# Designing a nanobody against UPF0102 protein JJ950_11425

The target, UPF0102 protein JJ950_11425 from Hyphomicrobiales: MADRQKAYRTGLQAEEIAARFLRSLGLEEIDRRARMAGGEIDLVVEDAETLVFVEVKARARLSDGVEAVSARQQSRIRAGLRAWLAAHDEDGARMASQNVRCDVVVVAPGHDPLHIPNAFSAAEDGGF

The starting nanobody, numbered sequentially along its chain: QVQLVESGGGLVQSGDSLRLSCTASGRSVRLVAMGWYRQAPGKRRELVADIIGPNLAFYADSVKGRFTISRDNTKDTVYLQMNSLKPEDTAVYYCNAVAGRTGQDYWGKGTQVTVSS

This is the structural model for those sequences.
């Protein structure tokens, strides 16, 4: 019980740390721990030009969080994004005004968060 | 309400390229994602690639670096450029789209791609 509650609180703390860090970069939180069909999204943040879906990794060391996002994690994130956009695309305005991006934020005790923007492959914008 | 029509399939040789296209028609509904799945005989349908929103692509590991997905949002059309094709890419390729507001998936009837050795 205590270990499970501590792990739960640690996860909540990491997401809060990540959200505050992203806000310092001009990215405002608009959703957190969004439970969607097929997946859960840790954070959704935005500025005027970009909607950013954020995976938060809590690790003992920053170096433990730099490994590539696994295919399973990408599949889960992909499913959550599709569901989130469908549920939050009222009147269609959001998709017309913003690009979409996926980032990773690694949180480790005693360190500023590590921000990995565009942690997943994006489509080429015309395929030169 | 939304109909997806694929085109561009065919028979090619190993190492060749093909370009698939899929256009959505019907009731005007914003599509928040469009993409491609494939199903080979005796196998489960699997994701090949999709675009979420206007620009964010995901690829299956088996096609990364060889296939490129793109989307023309003004025409509700998604393309799949398939380079360096292998016999293992032989499958029926299905277009998929997700409607905004409802989250409903729509599927095309599929287009056959056959890669001979």

Every structure and binding effect here is a computed prediction, not a measurement.

## CDR2 and CDR3 contacts

Q: Binder L56 rests against target V100. What does L to M at position 56 do?

A: Computed binding goes down, so the starting design remains the baseline, our best so far. Methionine reaches target R101, C102 and F120 as well, but its flexibility may cost more than those contacts return.

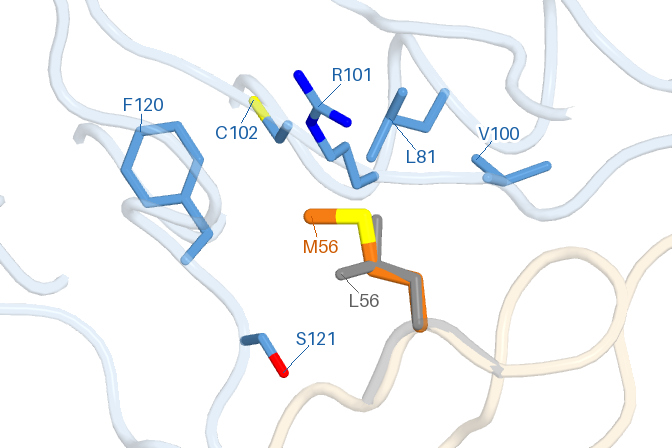
L to M at position 56 beside target V100, R101, C102 and F120, with the old side chain gray, the new one orange and target residues blue. Each close-up shows one of several predicted models, with close polar atoms joined by dashes; some don't hold up in repeat predictions, and the text doesn't count them.

Q: Binder R101 makes a backbone-to-backbone hydrogen bond with target A86. How about R to G at position 101?

A: This is predicted to strengthen binding, and G101 joins the baseline. The bond needs no side chain and survives, though the contacts don't explain the gain.

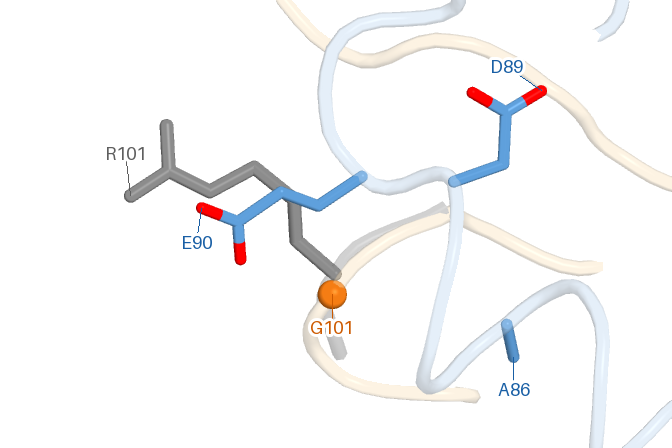
R to G at position 101 near target A86, D89 and E90.

## The target loop around D89

Q: In CDR1, binder R30 lies against target D91, G92 and M95. What follows from R to H at position 30?

A: Computed binding goes up, and H30 is carried forward. Histidine keeps those contacts, adds target D89 and E90, and hydrogen-bonds to both the side chain and backbone of D89. The compact ring probably suits this loop better than arginine's long chain.

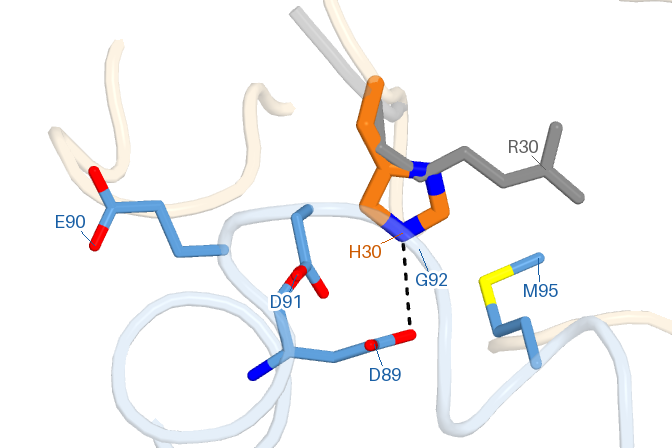
R to H at position 30 beside target D89, E90, D91, G92 and M95.

## Around the target's helices and strands

Q: Binder G53 only grazes target L85, M95 and V100. What happens with G to L at position 53?

A: Binding is predicted to weaken sharply. Leucine gets no better grip, and although binder A57 gains a contact, binder V32, I52 and F58 each lose one. The CDR2 turn may need glycine's backbone freedom.

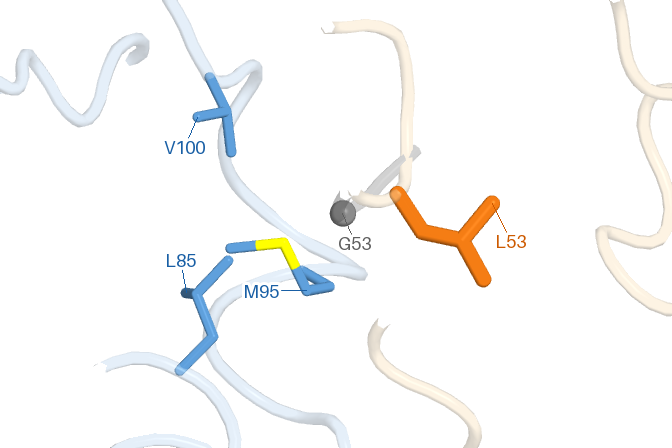
G to L at position 53 near target L85, M95 and V100.

Q: Binder G103 brushes target A86. What about G to Y at position 103?

A: The replacement is computed to be unfavorable. Tyrosine leans on target A87, but an alanine offers little surface, perhaps too little to repay changing the loop's glycine.

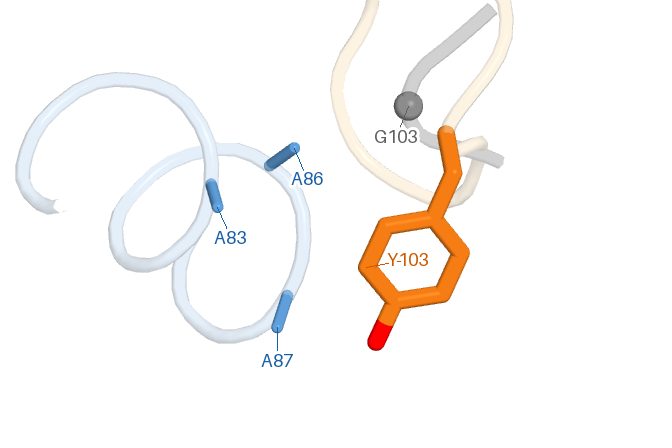
G to Y at position 103 near target A83, A86 and A87.

Q: Binder P54 sits against target M95, and binder L56 against target V100. What if P to N at position 54 comes with L to I at position 56?

A: The pair is predicted to strengthen binding, and both enter the baseline. N54 hardly meets M95, while I56 nestles among target F53, L81, V100, R101 and C102. Binder N55 trades its contacts with target N99 and V100 for a backbone hydrogen bond to A122, and binder A57 forms one to target F120.

CDR2 seems to pair with the target's chain like a strand, a shape that isoleucine's branched side chain favors. Neither replacement can take the credit alone.

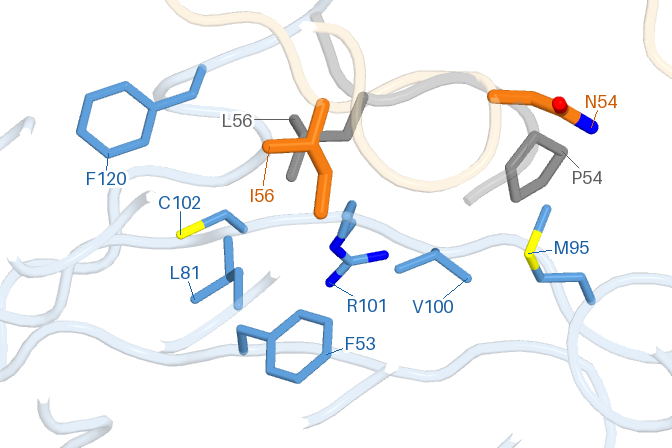
P to N at position 54 and L to I at position 56, with target F53, L81, M95, V100, R101, C102 and F120.

## CDR3 beside target A86 and E90

Q: Binder N96 hydrogen-bonds to target R82, and binder G100 skims target A86, D89 and E90. How does N to G at position 96 fare with G to K at position 100?

A: Computed binding falls steeply, and the complex cannot be placed with confidence. Losing the R82 bond or crowding position 100 could be responsible.

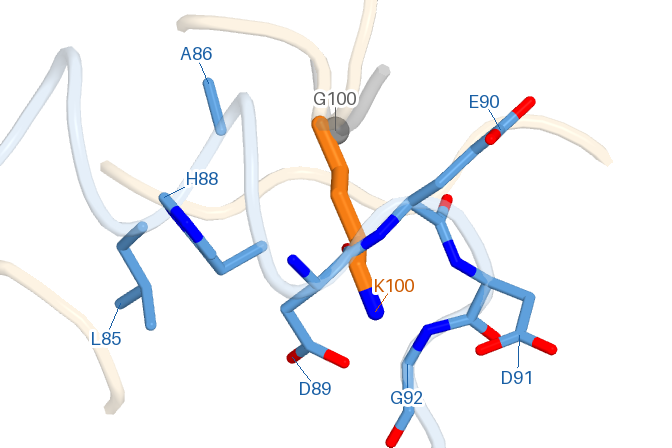
G to K at position 100, laid onto the earlier design's pose, near target A86, D89 and E90.

Q: With the baseline's G100 just brushing that target loop, what does G to H at position 100 do alone?

A: It is computed to be strongly unfavorable. Histidine touches target E90 and hydrogen-bonds to its backbone, but binder H30 loses its packing against target D89. The newcomer may disturb a loop that H30 already holds.

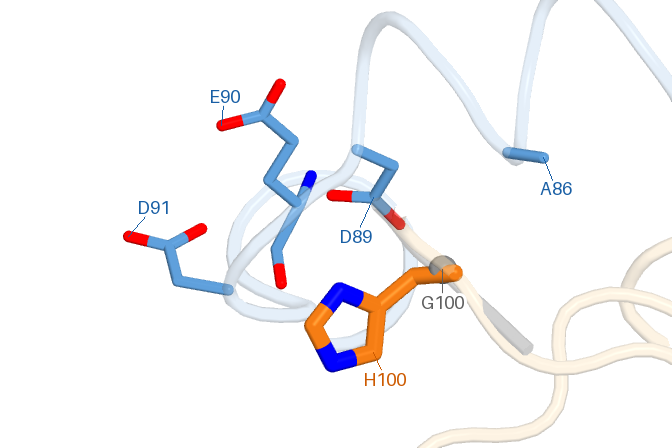
G to H at position 100 beside target A86, D89, E90 and D91.

Q: And G to F at position 100, starting from the same light contacts?

A: Predicted binding again drops a long way. Phenylalanine spreads across target A86 through E90, and binder N55 and V98 gain contacts, while H30 loses target D91. Despite the added contact, this spot seems to need glycine's small size or flexibility.

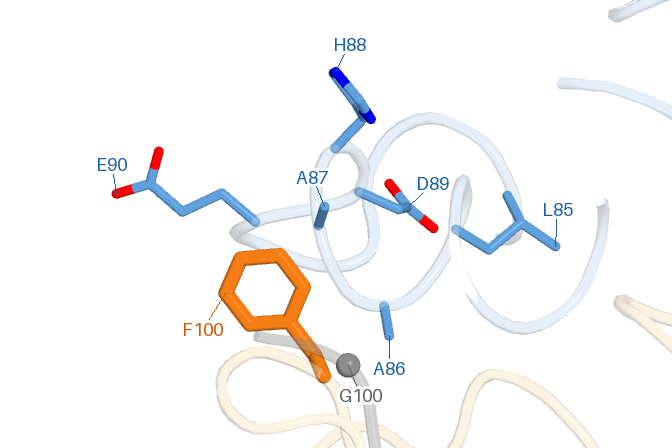
G to F at position 100 beside target A86, A87, H88, D89 and E90.

## The hydrophobic patch around target V100

Q: Binder I56 contacts target F53, L81, V100, R101 and C102. What comes of I to V at position 56?

A: Computed binding is essentially unchanged, and the baseline keeps I56. Valine gives up F53 and L81 but holds the rest. Both residues branch next to the backbone, which may matter more than reach.

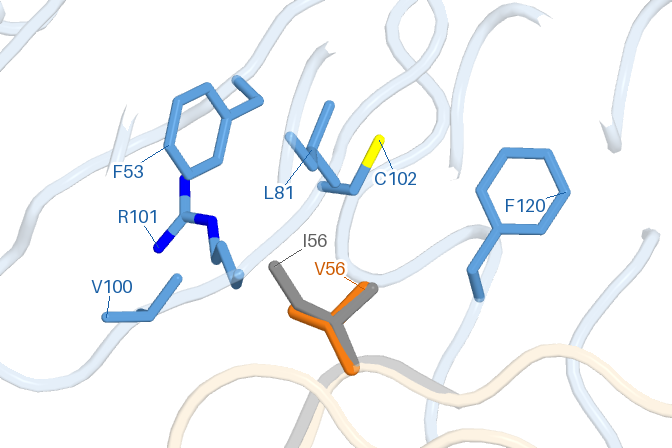
I to V at position 56 among target F53, L81, V100, R101 and C102.

## The acidic edge of the interface

Q: Binder G101 bonds to target A86 through its backbone. What does the reversal, G to R at position 101, do now?

A: It is computed to be about neutral, so G101 stays. Arginine keeps the backbone bond and adds a salt bridge to target E90, which is perhaps too exposed to be worth much. Glycine's earlier advantage appears to depend on the surrounding design.

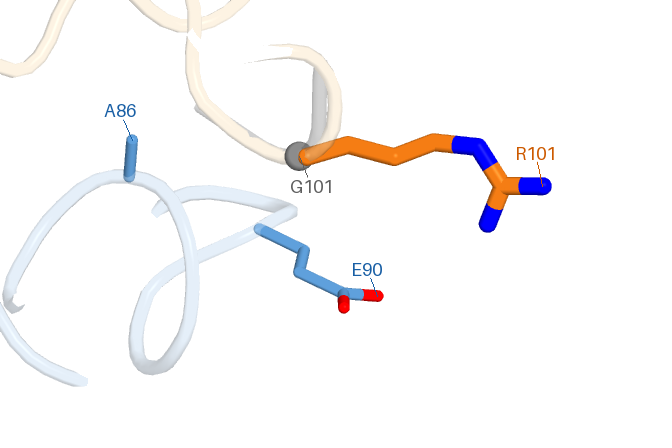
G to R at position 101 beside target A86 and E90.

Q: Binder H30 hydrogen-bonds to target D89 and touches D91, G92 and M95. What about reversing it, H to R at position 30?

A: This is predicted to weaken binding. Arginine bonds to the backbone of target D91 but lets go of D89 and M95. As in round 3, histidine's fit seems to count for more than a positive charge near acidic residues.

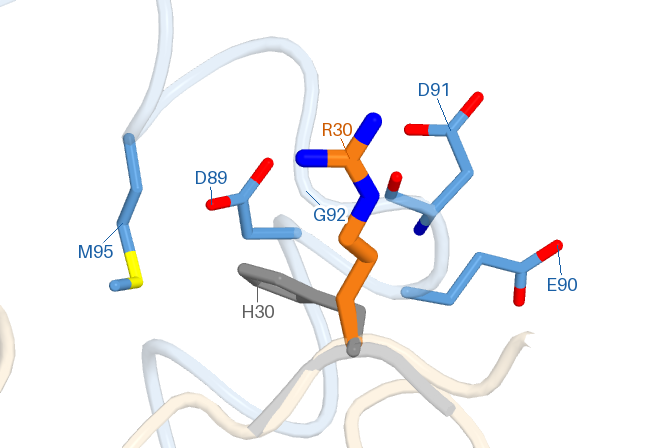
H to R at position 30 beside target D89, D91, G92 and M95.

Q: Binder G101 has its backbone bond to target A86, which binder G103 grazes. What happens with G to Q at position 101 plus G to D at position 103?

A: Computed binding goes down. Q101 loses the bond, and D103 finds no lasting partner. CDR3 may have eased away from the helix, though either replacement could be the cause.

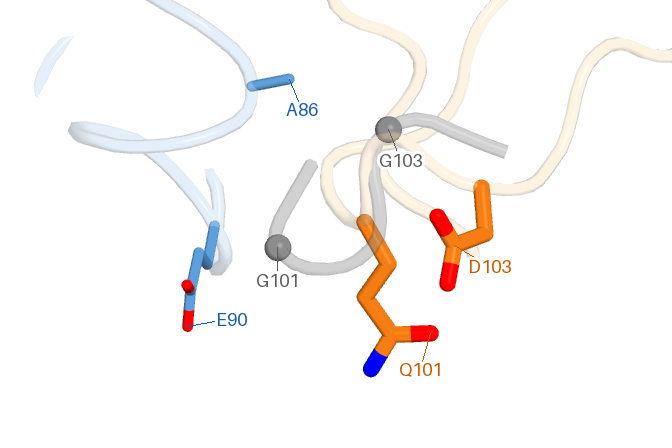
G to Q at position 101 and G to D at position 103, near target A86 and E90.

## Target R78, R82 and the CDR2 loop

Q: Binder F58 covers target Q74, I77, R78, L81 and F120, while binder N96 bonds to target R82. What is the effect of F to Y at position 58 with N to G at position 96?

A: The combination is computed to be very unfavorable. Y58 retains only R78, G96 makes no stable contact, and binder Y37, L47 and D50 lose contacts with R78. The added hydroxyl may fit poorly in this largely nonpolar site, but the missing R82 bond could also be to blame.

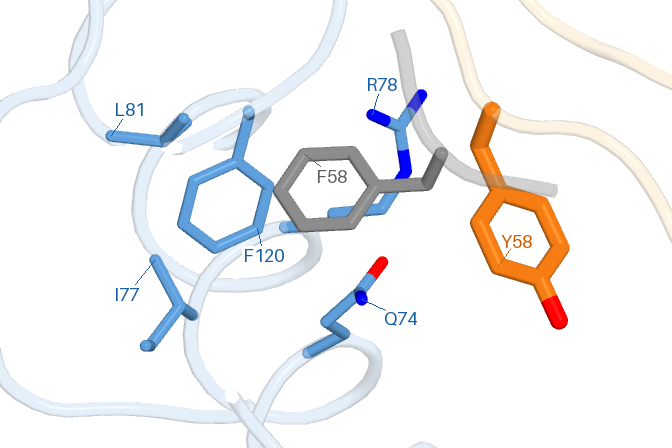
F to Y at position 58 beside target Q74, I77, R78, L81 and F120.

Q: Binder D50 forms salt bridges with target R78 and R82, and binder N55 has a backbone bond to target A122. How do D to N at position 50 and N to R at position 55 fare together?

A: Binding is predicted to weaken greatly, and the nanobody shifts. N50 manages only a hydrogen bond to R82, R55 turns to target M95, Q98 and F128, and binder H30 loses contacts with target D89. Removing the charge that faces two arginines is a plausible cause, though this round doesn't isolate it.

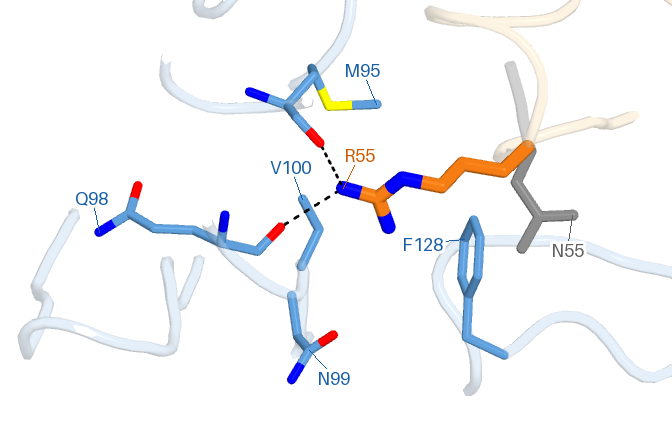
N to R at position 55, with the old binder laid onto the new pose, near target M95, Q98 and F128.

Q: Binder N55 bonds to target A122, and binder I56 occupies the patch around target V100. What about N to L at position 55 with I to D at position 56?

A: Computed binding plunges, and the pose moves. L55 takes over much of the patch, D56 bonds to target R78 and S121, and binder Y37, L47 and D50 lose contacts with R78. The loop probably slips to bury leucine and keep aspartate's charge out of the patch.

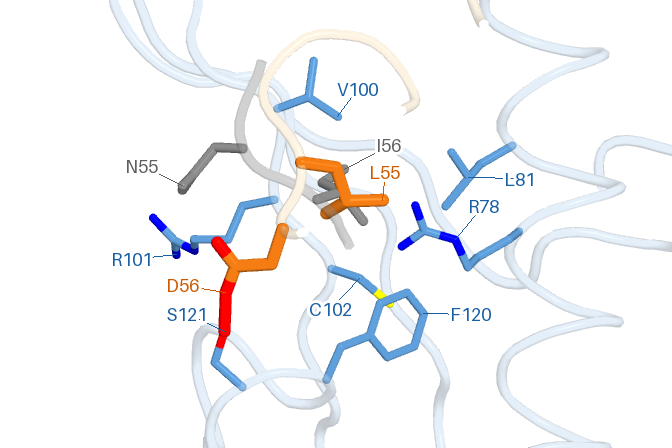
N to L at position 55 and I to D at position 56, with target R78, L81, V100, F120 and S121.

## What this target wants

The best design is the baseline from round 6, carrying H30, N54, I56 and G101. It is predicted to bind far better than the start, with a confidently modelled interface.

Its sequence: QVQLVESGGGLVQSGDSLRLSCTASGRSVHLVAMGWYRQAPGKRRELVADIIGNNIAFYADSVKGRFTISRDNTKDTVYLQMNSLKPEDTAVYYCNAVAGGTGQDYWGKGTQVTVSS

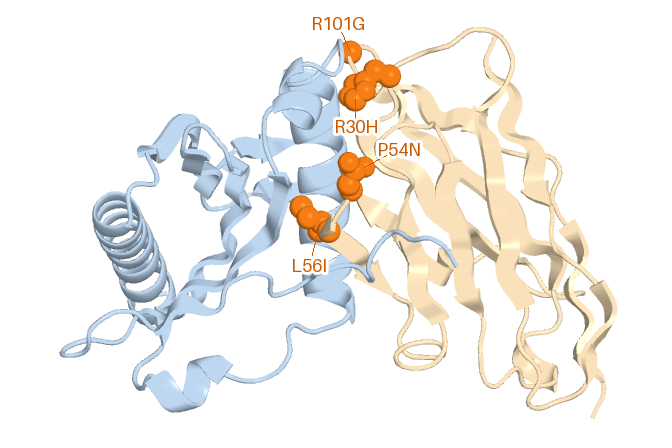
The whole final complex, target pale blue and binder pale orange, with side chains that differ from the start as orange spheres.

The predictions favor acidic and polar partners for the target's arginines: binder D50 bridges R78 and R82, Y37 bonds to R78, and N96 and D105 engage R82. Next to them, binder I52 and F58 supply nonpolar cover for target L81. Position 56 suits isoleucine or valine against target V100, flanked by backbone bonds from binder N55 and A57. Position 30 prefers histidine to arginine at target D89, while binder 101 contributes mainly its backbone bond to target A86.

The predictions argue against bulky replacements for binder glycines 53, 100 and 103, and against methionine at 56. Changing binder D50, N55, N96 or F58, or putting a charge at 56, also looks risky, though each was tried only in a pair. Extra contacts alone are a poor guide, especially when they come at the expense of existing ones.